Our target was Bromodomain-containing factor 1 from Saccharomycetales, in this sequence: AMGAPKPPQEPDMNNLPENPIPQHQAKFVLNTIKAVKRNREAVPFLHPVDTVKLNVPFYYNYIPRPMDLSTIERKINLKAYEDVSQVVDDFNLMVKNCKKFNGEAAGISKMATNIQAQFEKLMVKVPPKELPAGTNVA

We started from this 64-residue minibinder: MSPQEALIRRAVEHHLEGNSAVFQVVGPWYREEIGSDDPEEIDAFLERLWARIDEVKAEEEANQ

Computed backbone of the complex, before any changes:
């Protein structure tokens, strides 16, 4: 039996946004992802699931849109996000994928939840897209 | 060598090669090779895997 085909790697270089996240936000989210990557519990999520090497041919039948920390980092660096909410969405997708494939109560899914909590805590301080009112530009 | 130990070595090998997503597939591997889908057994196996990774890391640090 054959599993579903591997989805295209993200980002789609032919569909990058015209107005990406401003540099100050991109730097913040990149540093946040790097901080999460230093957490031991992030280790399972550092790289995409390689379905061939890991012999899980039906992975994409369950997980039509894979996501991992290296892909998020790549998308930040390639200016593929137009709003920080999209970084949050991809992080949540990564966690949802793990829970879907492994079950919500599984130990690996608890690790995913733990790094999600870390990510959320760090993102509380993400700067706004635009400079605050009262910034003297005149 | 026990089937559990063989799986541990295989998973560690993947981890050392940078394929750390192996942790996300230990459940299917355990089911296929051991014949159990008991969540407690799979979680215990995951804990054994982490312990083995810690041992390998400690050995590498001692050899520097």

The site was a patch of target helices and loops. The binder's second helix lay across it, touching target V43, P44, V49, L54, V56 and F101, while binder Q24 made hydrogen bonds to target P44 and N102. The first helix met target K53 and L54, and the third reached target R40, G107, I108 and M111. Every structure here, and every gain, loss or tie, was computed rather than measured. Each trial mutated the best binder so far, which I'll call the reference.

Trial 1 was N19Y, at a binder loop residue that only grazed target K53. Versus the reference, this variant was predicted to be a far weaker binder. The tyrosine rested against target D50 and K53, so added contact was no help. Perhaps a rigid ring fitted poorly beside those charged residues.

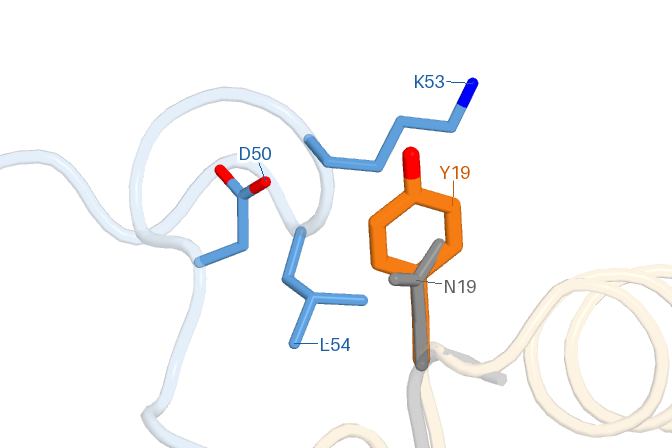
N19Y, with the old side chain in gray, the new one in orange, and target D50, K53 and L54 in blue. Throughout, dashed lines are the polar contacts of just the one model drawn; the text counts only contacts that most of the models share.

Trial 2 combined G18S, D43M and D54W. In the binder, G18 had brushed target H47, D43 had hydrogen-bonded to the backbone of target G107, and D54 had formed a salt bridge with target R40. For this variant, predicted association was strongly disfavored relative to the reference. It could not be placed reliably on the target. Removing both carboxylates may have cost it polar anchors, but no single mutation could be blamed.

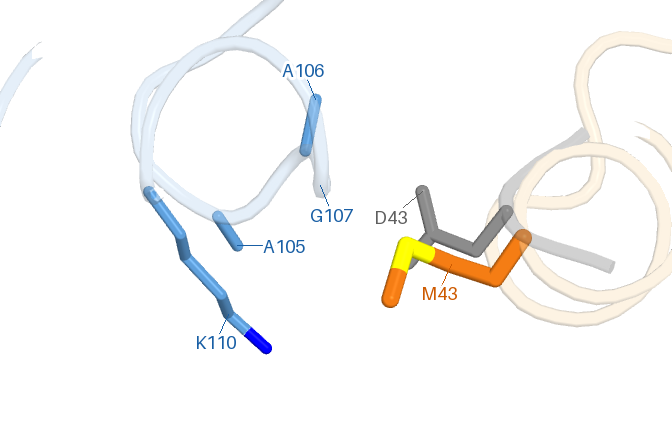
D43M, laid onto the reference's pose, near target A105, A106, G107 and K110.

Trial 3 changed only that loop glycine near target H47. With G18H, predicted binding got much worse, and the binder's position became uncertain. Glycine allows backbone angles that other residues find costly, and the loop may have needed that freedom.

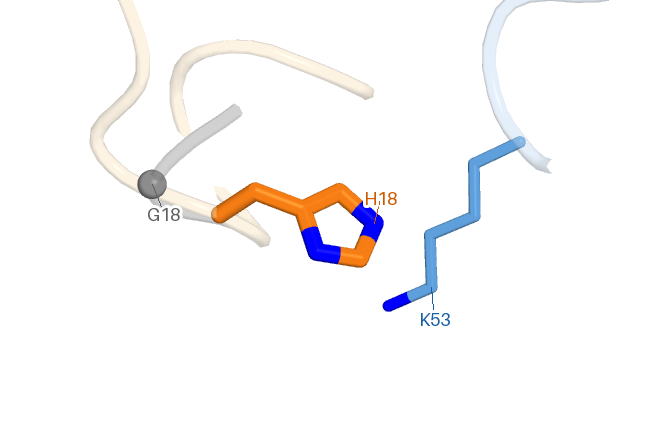
G18H, laid onto the reference's pose, with target K53.

Trial 4 was V22I, in the second helix, where the valine leaned on target L54. Against the reference, the variant was expected to be much the weaker binder. No dependable arrangement of the complex emerged. Isoleucine is only a carbon larger, so I suspect there was little room to spare.

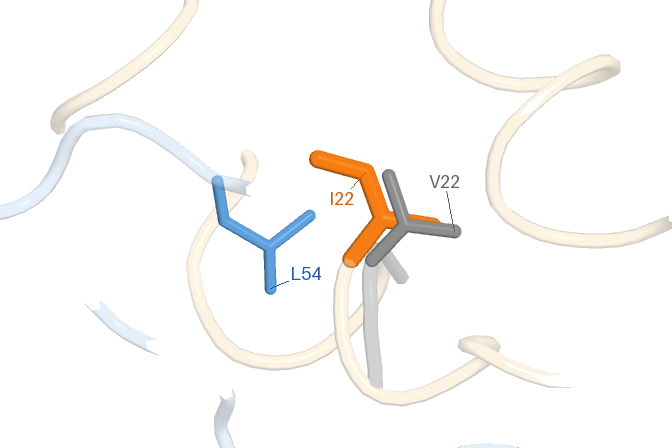
V22I beside target L54.

Trial 5 brought together H14Y, N19E and S20V. Binder H14 had lain against target K53 and L54, N19 had skimmed that same lysine, and S20 had touched target V43. For the binder carrying these mutations, modelled association was heavily disfavored. Its placement was too uncertain to read contacts from, and this trial could not separate the three effects.

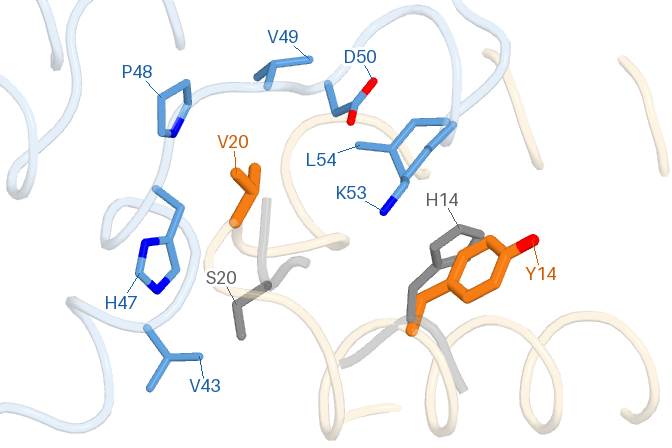
H14Y and S20V, laid onto the reference's pose, among target V43, H47, V49, K53 and L54.

Trial 6 returned to the loop asparagine at the edge of target K53. When it came to N19H, predicted binding got worse. The histidine made fuller contact with the lysine, yet, as with tyrosine, this brought no benefit. Rings seemed unwelcome here, with the smaller one costing less.

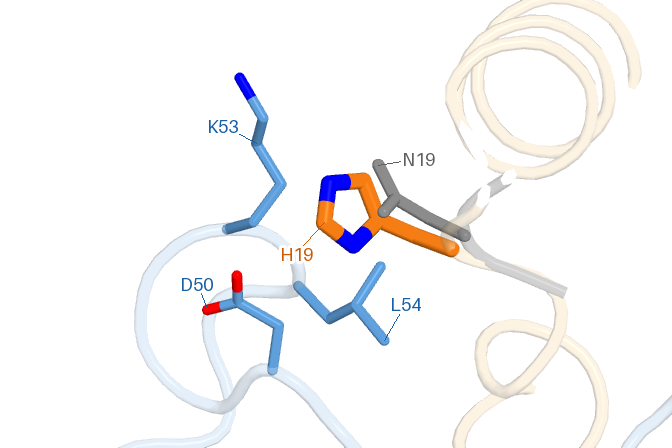
N19H near target D50, K53 and L54.

Trial 7 took H14Y alone, replacing the first-helix histidine that sat against target K53 and L54. Versus the reference, it was computed to be a far weaker binder, with no clear seat on the target. The longer ring may not have fitted. This mutation alone could have accounted for trial 5, although that did not clear its companions.

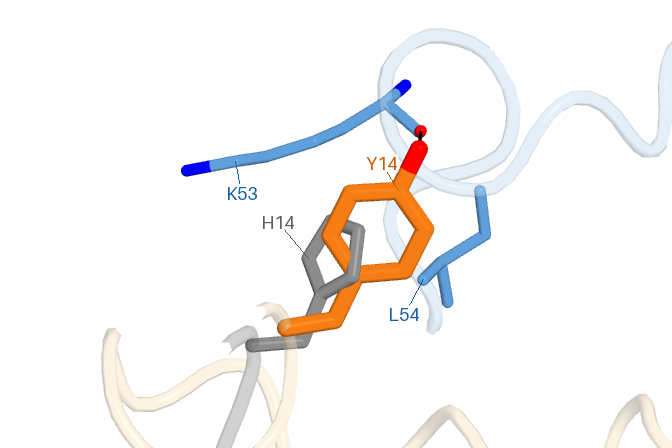
H14Y beside target K53 and L54.

Trial 8 was P39Q, at a third-helix proline that had no consistent contact with the target. For the binder carrying it, predicted association was favored over the reference. The glutamine reached target A106, while binder L46 lost touch with target G107. The new contact may have helped, as may freeing the helix from proline's constraints. P39Q was carried forward in the new reference.

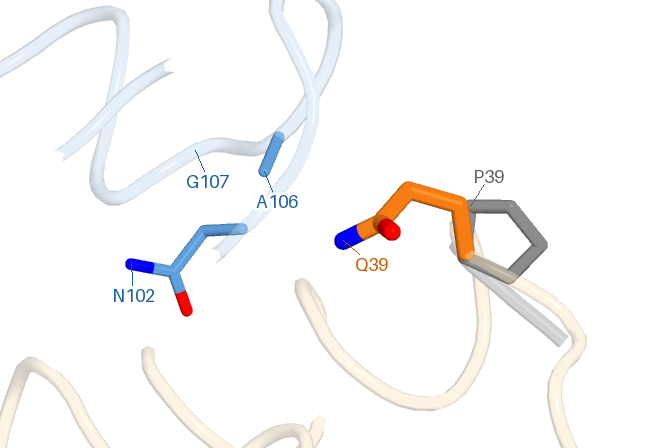
P39Q with target N102, A106 and G107.

Trial 9 added N19Q, G27P and W29L. Binder N19 had lightly touched target K53, G27 had no regular partner, and W29 had both pressed against target L54 and hydrogen-bonded to its backbone. With this set, modelled binding got much worse, and no trustworthy complex was found. Leucine cannot make tryptophan's side-chain hydrogen bond, and proline can distort a helix, so either might have contributed.

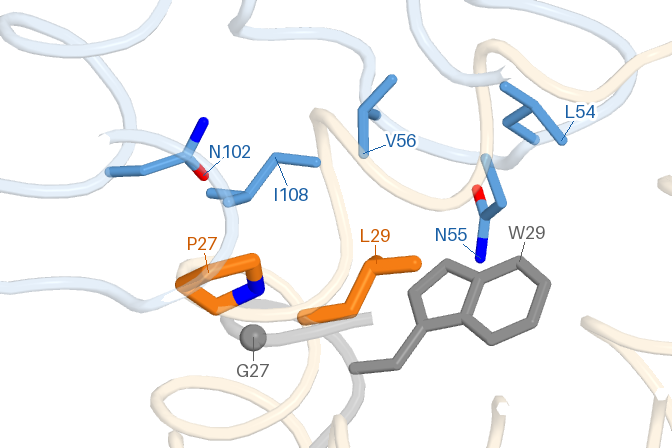
W29L and G27P with target L54, N55, V56, N102 and I108.

Trial 10 combined P3A, N19Q and E32Q. Neither P3 nor E32 of the binder had a lasting target contact, and N19 only just reached target K53. Versus the reference, the variant was predicted to be about as good a binder. Its Q19 settled against that lysine as its H14 let go of it, and the other new residues stayed out of the interface. This looked like an even trade, and none of the mutations was kept.

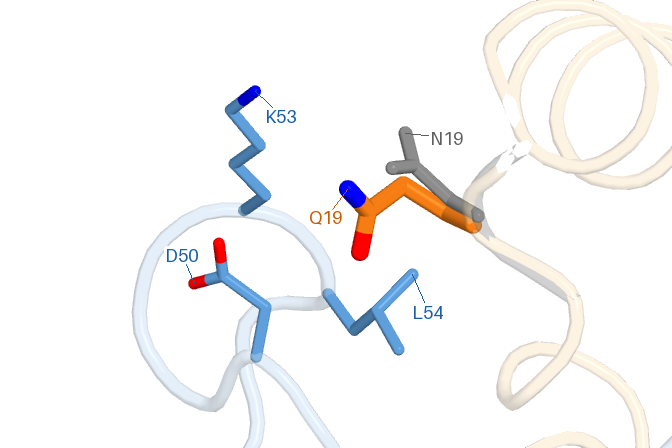
N19Q near target D50, K53 and L54.

Trial 11 was F23L, in the second helix, where the phenylalanine covered target V43 and P44. For this binder, computed association was disfavored relative to the reference. Leucine still met target P44 but no longer reached V43. The broad aromatic face apparently spanned this hydrophobic patch better than a smaller side chain could.

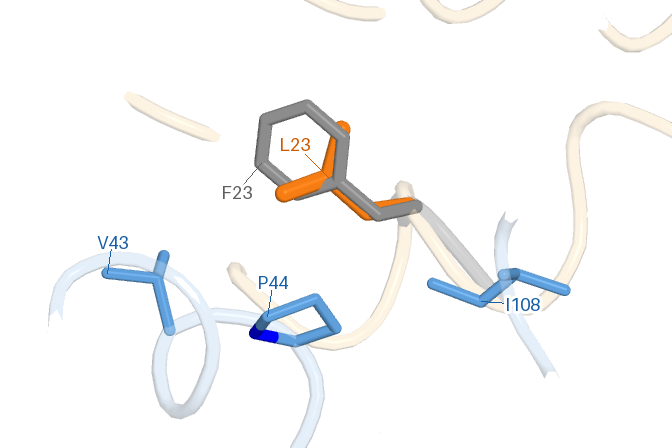
F23L with target V43, P44 and I108.

Trial 12 joined N19Q, F23L and G27P, changing the asparagine near target K53, the ring over target V43 and P44, and a glycine without a steady partner. Here, predicted binding got much worse, and the binder had no well-defined position. The drop exceeded that of F23L alone, which cast suspicion on the proline shared with trial 9.

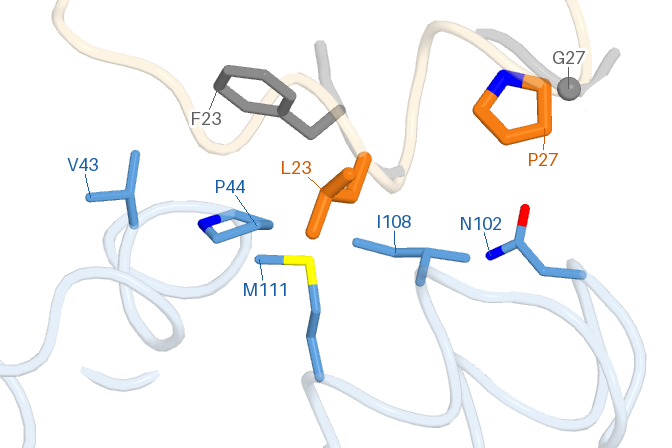
F23L and G27P, laid onto the reference's pose, near target V43, P44, N102, I108 and M111.

Trial 13 was G27P by itself, at that second-helix glycine with no persistent target contact. Compared with the reference, the variant was expected to bind far more weakly, and it could not be positioned with any certainty. Proline lacks the backbone NH that helical hydrogen bonding needs, so it probably disturbed the helix carrying much of the interface. That would have been enough to explain trials 9 and 12.

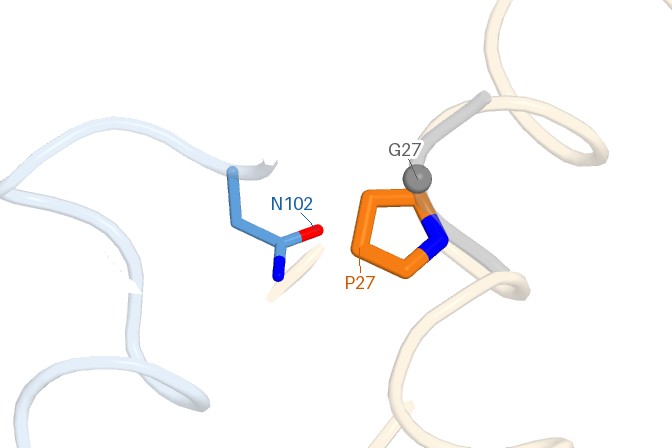
G27P near target N102.

Trial 14 was H14I, again at the histidine lying against target K53 and L54. For the binder carrying isoleucine, predicted association was strongly disfavored. The new residue touched only target L54, while binder E17 gained a salt bridge to target K53 and binder L46 regained target G107. Those contacts did not explain so large a loss, though with H14Y it suggested that histidine's shape or polarity mattered.

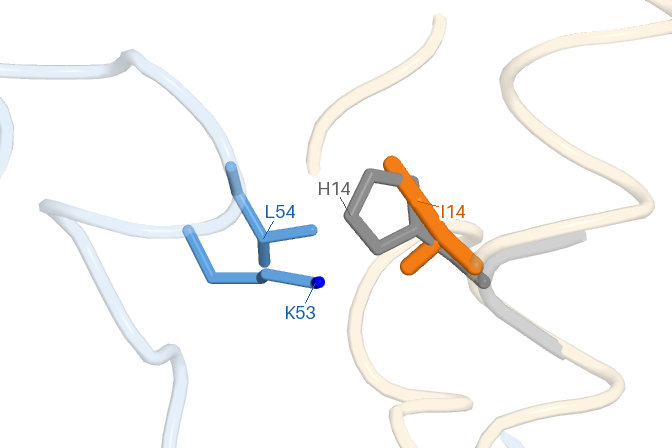
H14I beside target K53 and L54.

Trial 15 combined F23I, D43K and L46V. Binder F23 had covered target V43 and P44, D43 had bonded to the backbone of target G107, and L46 had rested on target I108. With these mutations, computed binding got much worse, leaving no reliable picture of the complex. Two smaller hydrophobic side chains and a reversed charge were all plausible causes, and none was isolated.

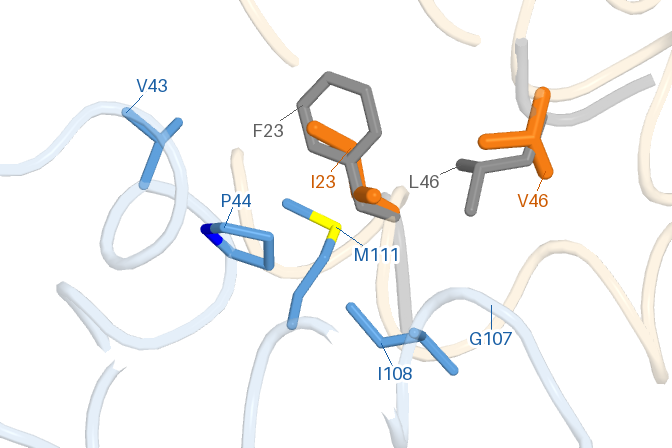
F23I and L46V with target V43, P44, G107, I108 and M111.

Trial 16 was W50L, at a third-helix tryptophan that stretched across target R40, V43, P44 and M111. Versus the reference, this variant was modelled as the weaker binder. Leucine held on to target M111 alone, presumably because it lacked the reach and flat surface of the indole ring.

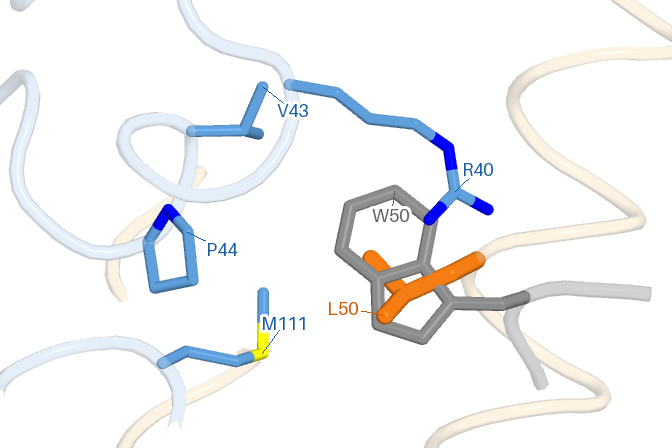
W50L with target R40, V43, P44 and M111.

Trial 17 was D43E, lengthening the aspartate that hydrogen-bonded to the backbone of target G107. For this binder, predicted association was greatly disfavored relative to the reference. Glutamate kept the hydrogen bond, but binder Q39 lost its contact with target A106. Accommodating the extra length may have shifted this part of the third helix, even with the charge unchanged.

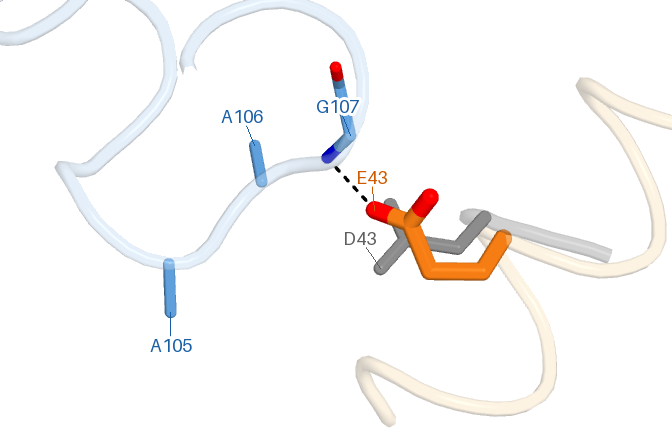
D43E near target A105, A106 and G107.

Trial 18 combined H15F, N19Q and E32Q. Binder H15 had made glancing contact with target V43, as had N19 with target K53, while binder E32 had no stable partner. When it came to this trio, predicted binding got better. Binder F15 nestled against target V43, Q19 took over target K53 from binder H14, and Q32 remained uninvolved. Since N19Q and E32Q had been neutral alongside P3A, the added hydrophobic contact from H15F was the likeliest reason, though it was never tested alone. All three entered the reference.

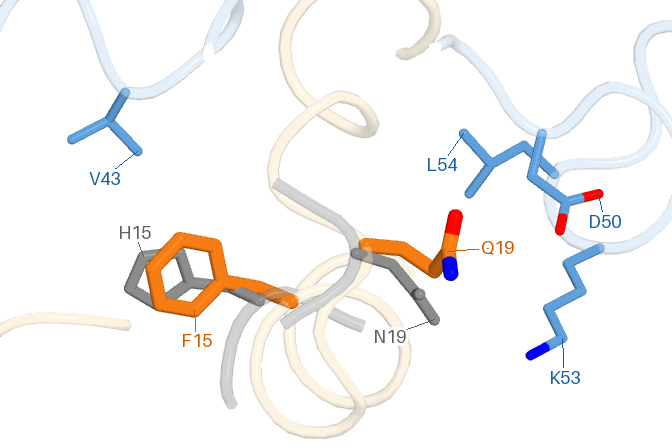
N19Q and H15F with target V43, D50, K53 and L54.

Trial 19 was W29F, at the tryptophan that lay on target L54 and hydrogen-bonded to its backbone. Versus the reference, the variant was predicted to be the weaker binder. Phenylalanine still touched that leucine but had no ring NH to donate. Binder P28 gained target V56 and binder L46 regained target G107, apparently without making up for the missing bond.

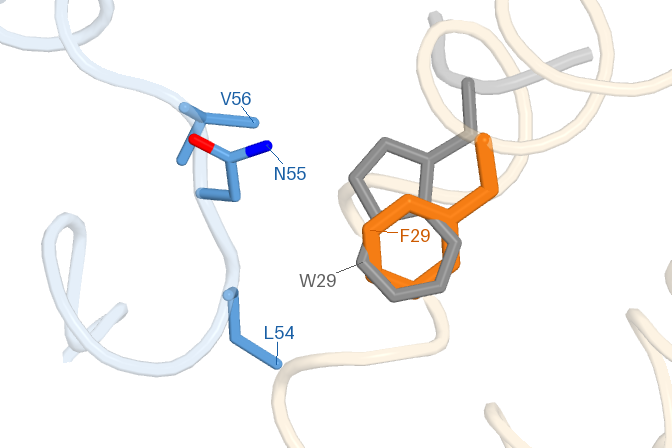
W29F beside target L54, N55 and V56.

The best design overall was therefore the one from trial 18, carrying H15F, N19Q, E32Q and P39Q, and it was predicted to bind far better than the start. Here is its sequence: MSPQEALIRRAVEHFLEGQSAVFQVVGPWYRQEIGSDDQEEIDAFLERLWARIDEVKAEEEANQ

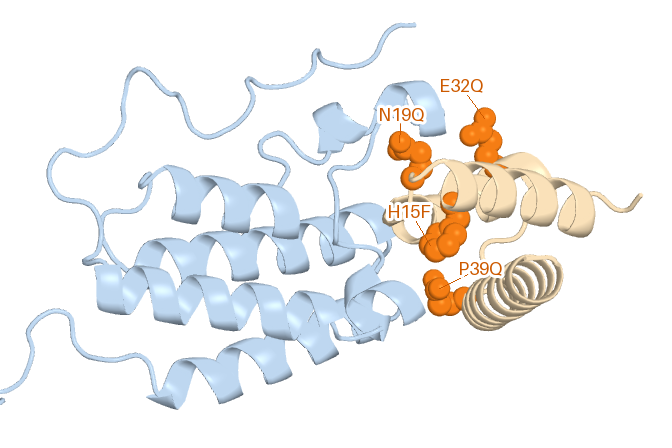
The whole final complex, with the target in pale blue, the binder in pale orange, and the side chains changed from the start as orange spheres.

So what did this target want from a binder? The predictions favored aromatic cover for the hydrophobic patch at target V43 and P44, supplied by binder F23 and W50 and probably helped by F15. Leucine was a poorer substitute at both 23 and 50. Around target L54, they favored a close fit from binder H14, V22 and W29, with the tryptophan offering a hydrogen bond as well as a ring. By target A106 and G107, they preferred glutamine over proline at binder position 39 and the short aspartate at 43. Binder Q24 kept its hydrogen bonds to target P44 and N102, and binder D54 its salt bridge to target R40, but the former was never mutated and the latter never alone.

As for what to avoid in the binder, the predictions argued against proline at 27, replacing the loop glycine at 18, and rings at 19, where flexible glutamine was tolerated. They also argued against assuming that a conservative mutation is harmless: at binder V22 and D43, one extra carbon brought a large loss in predicted binding.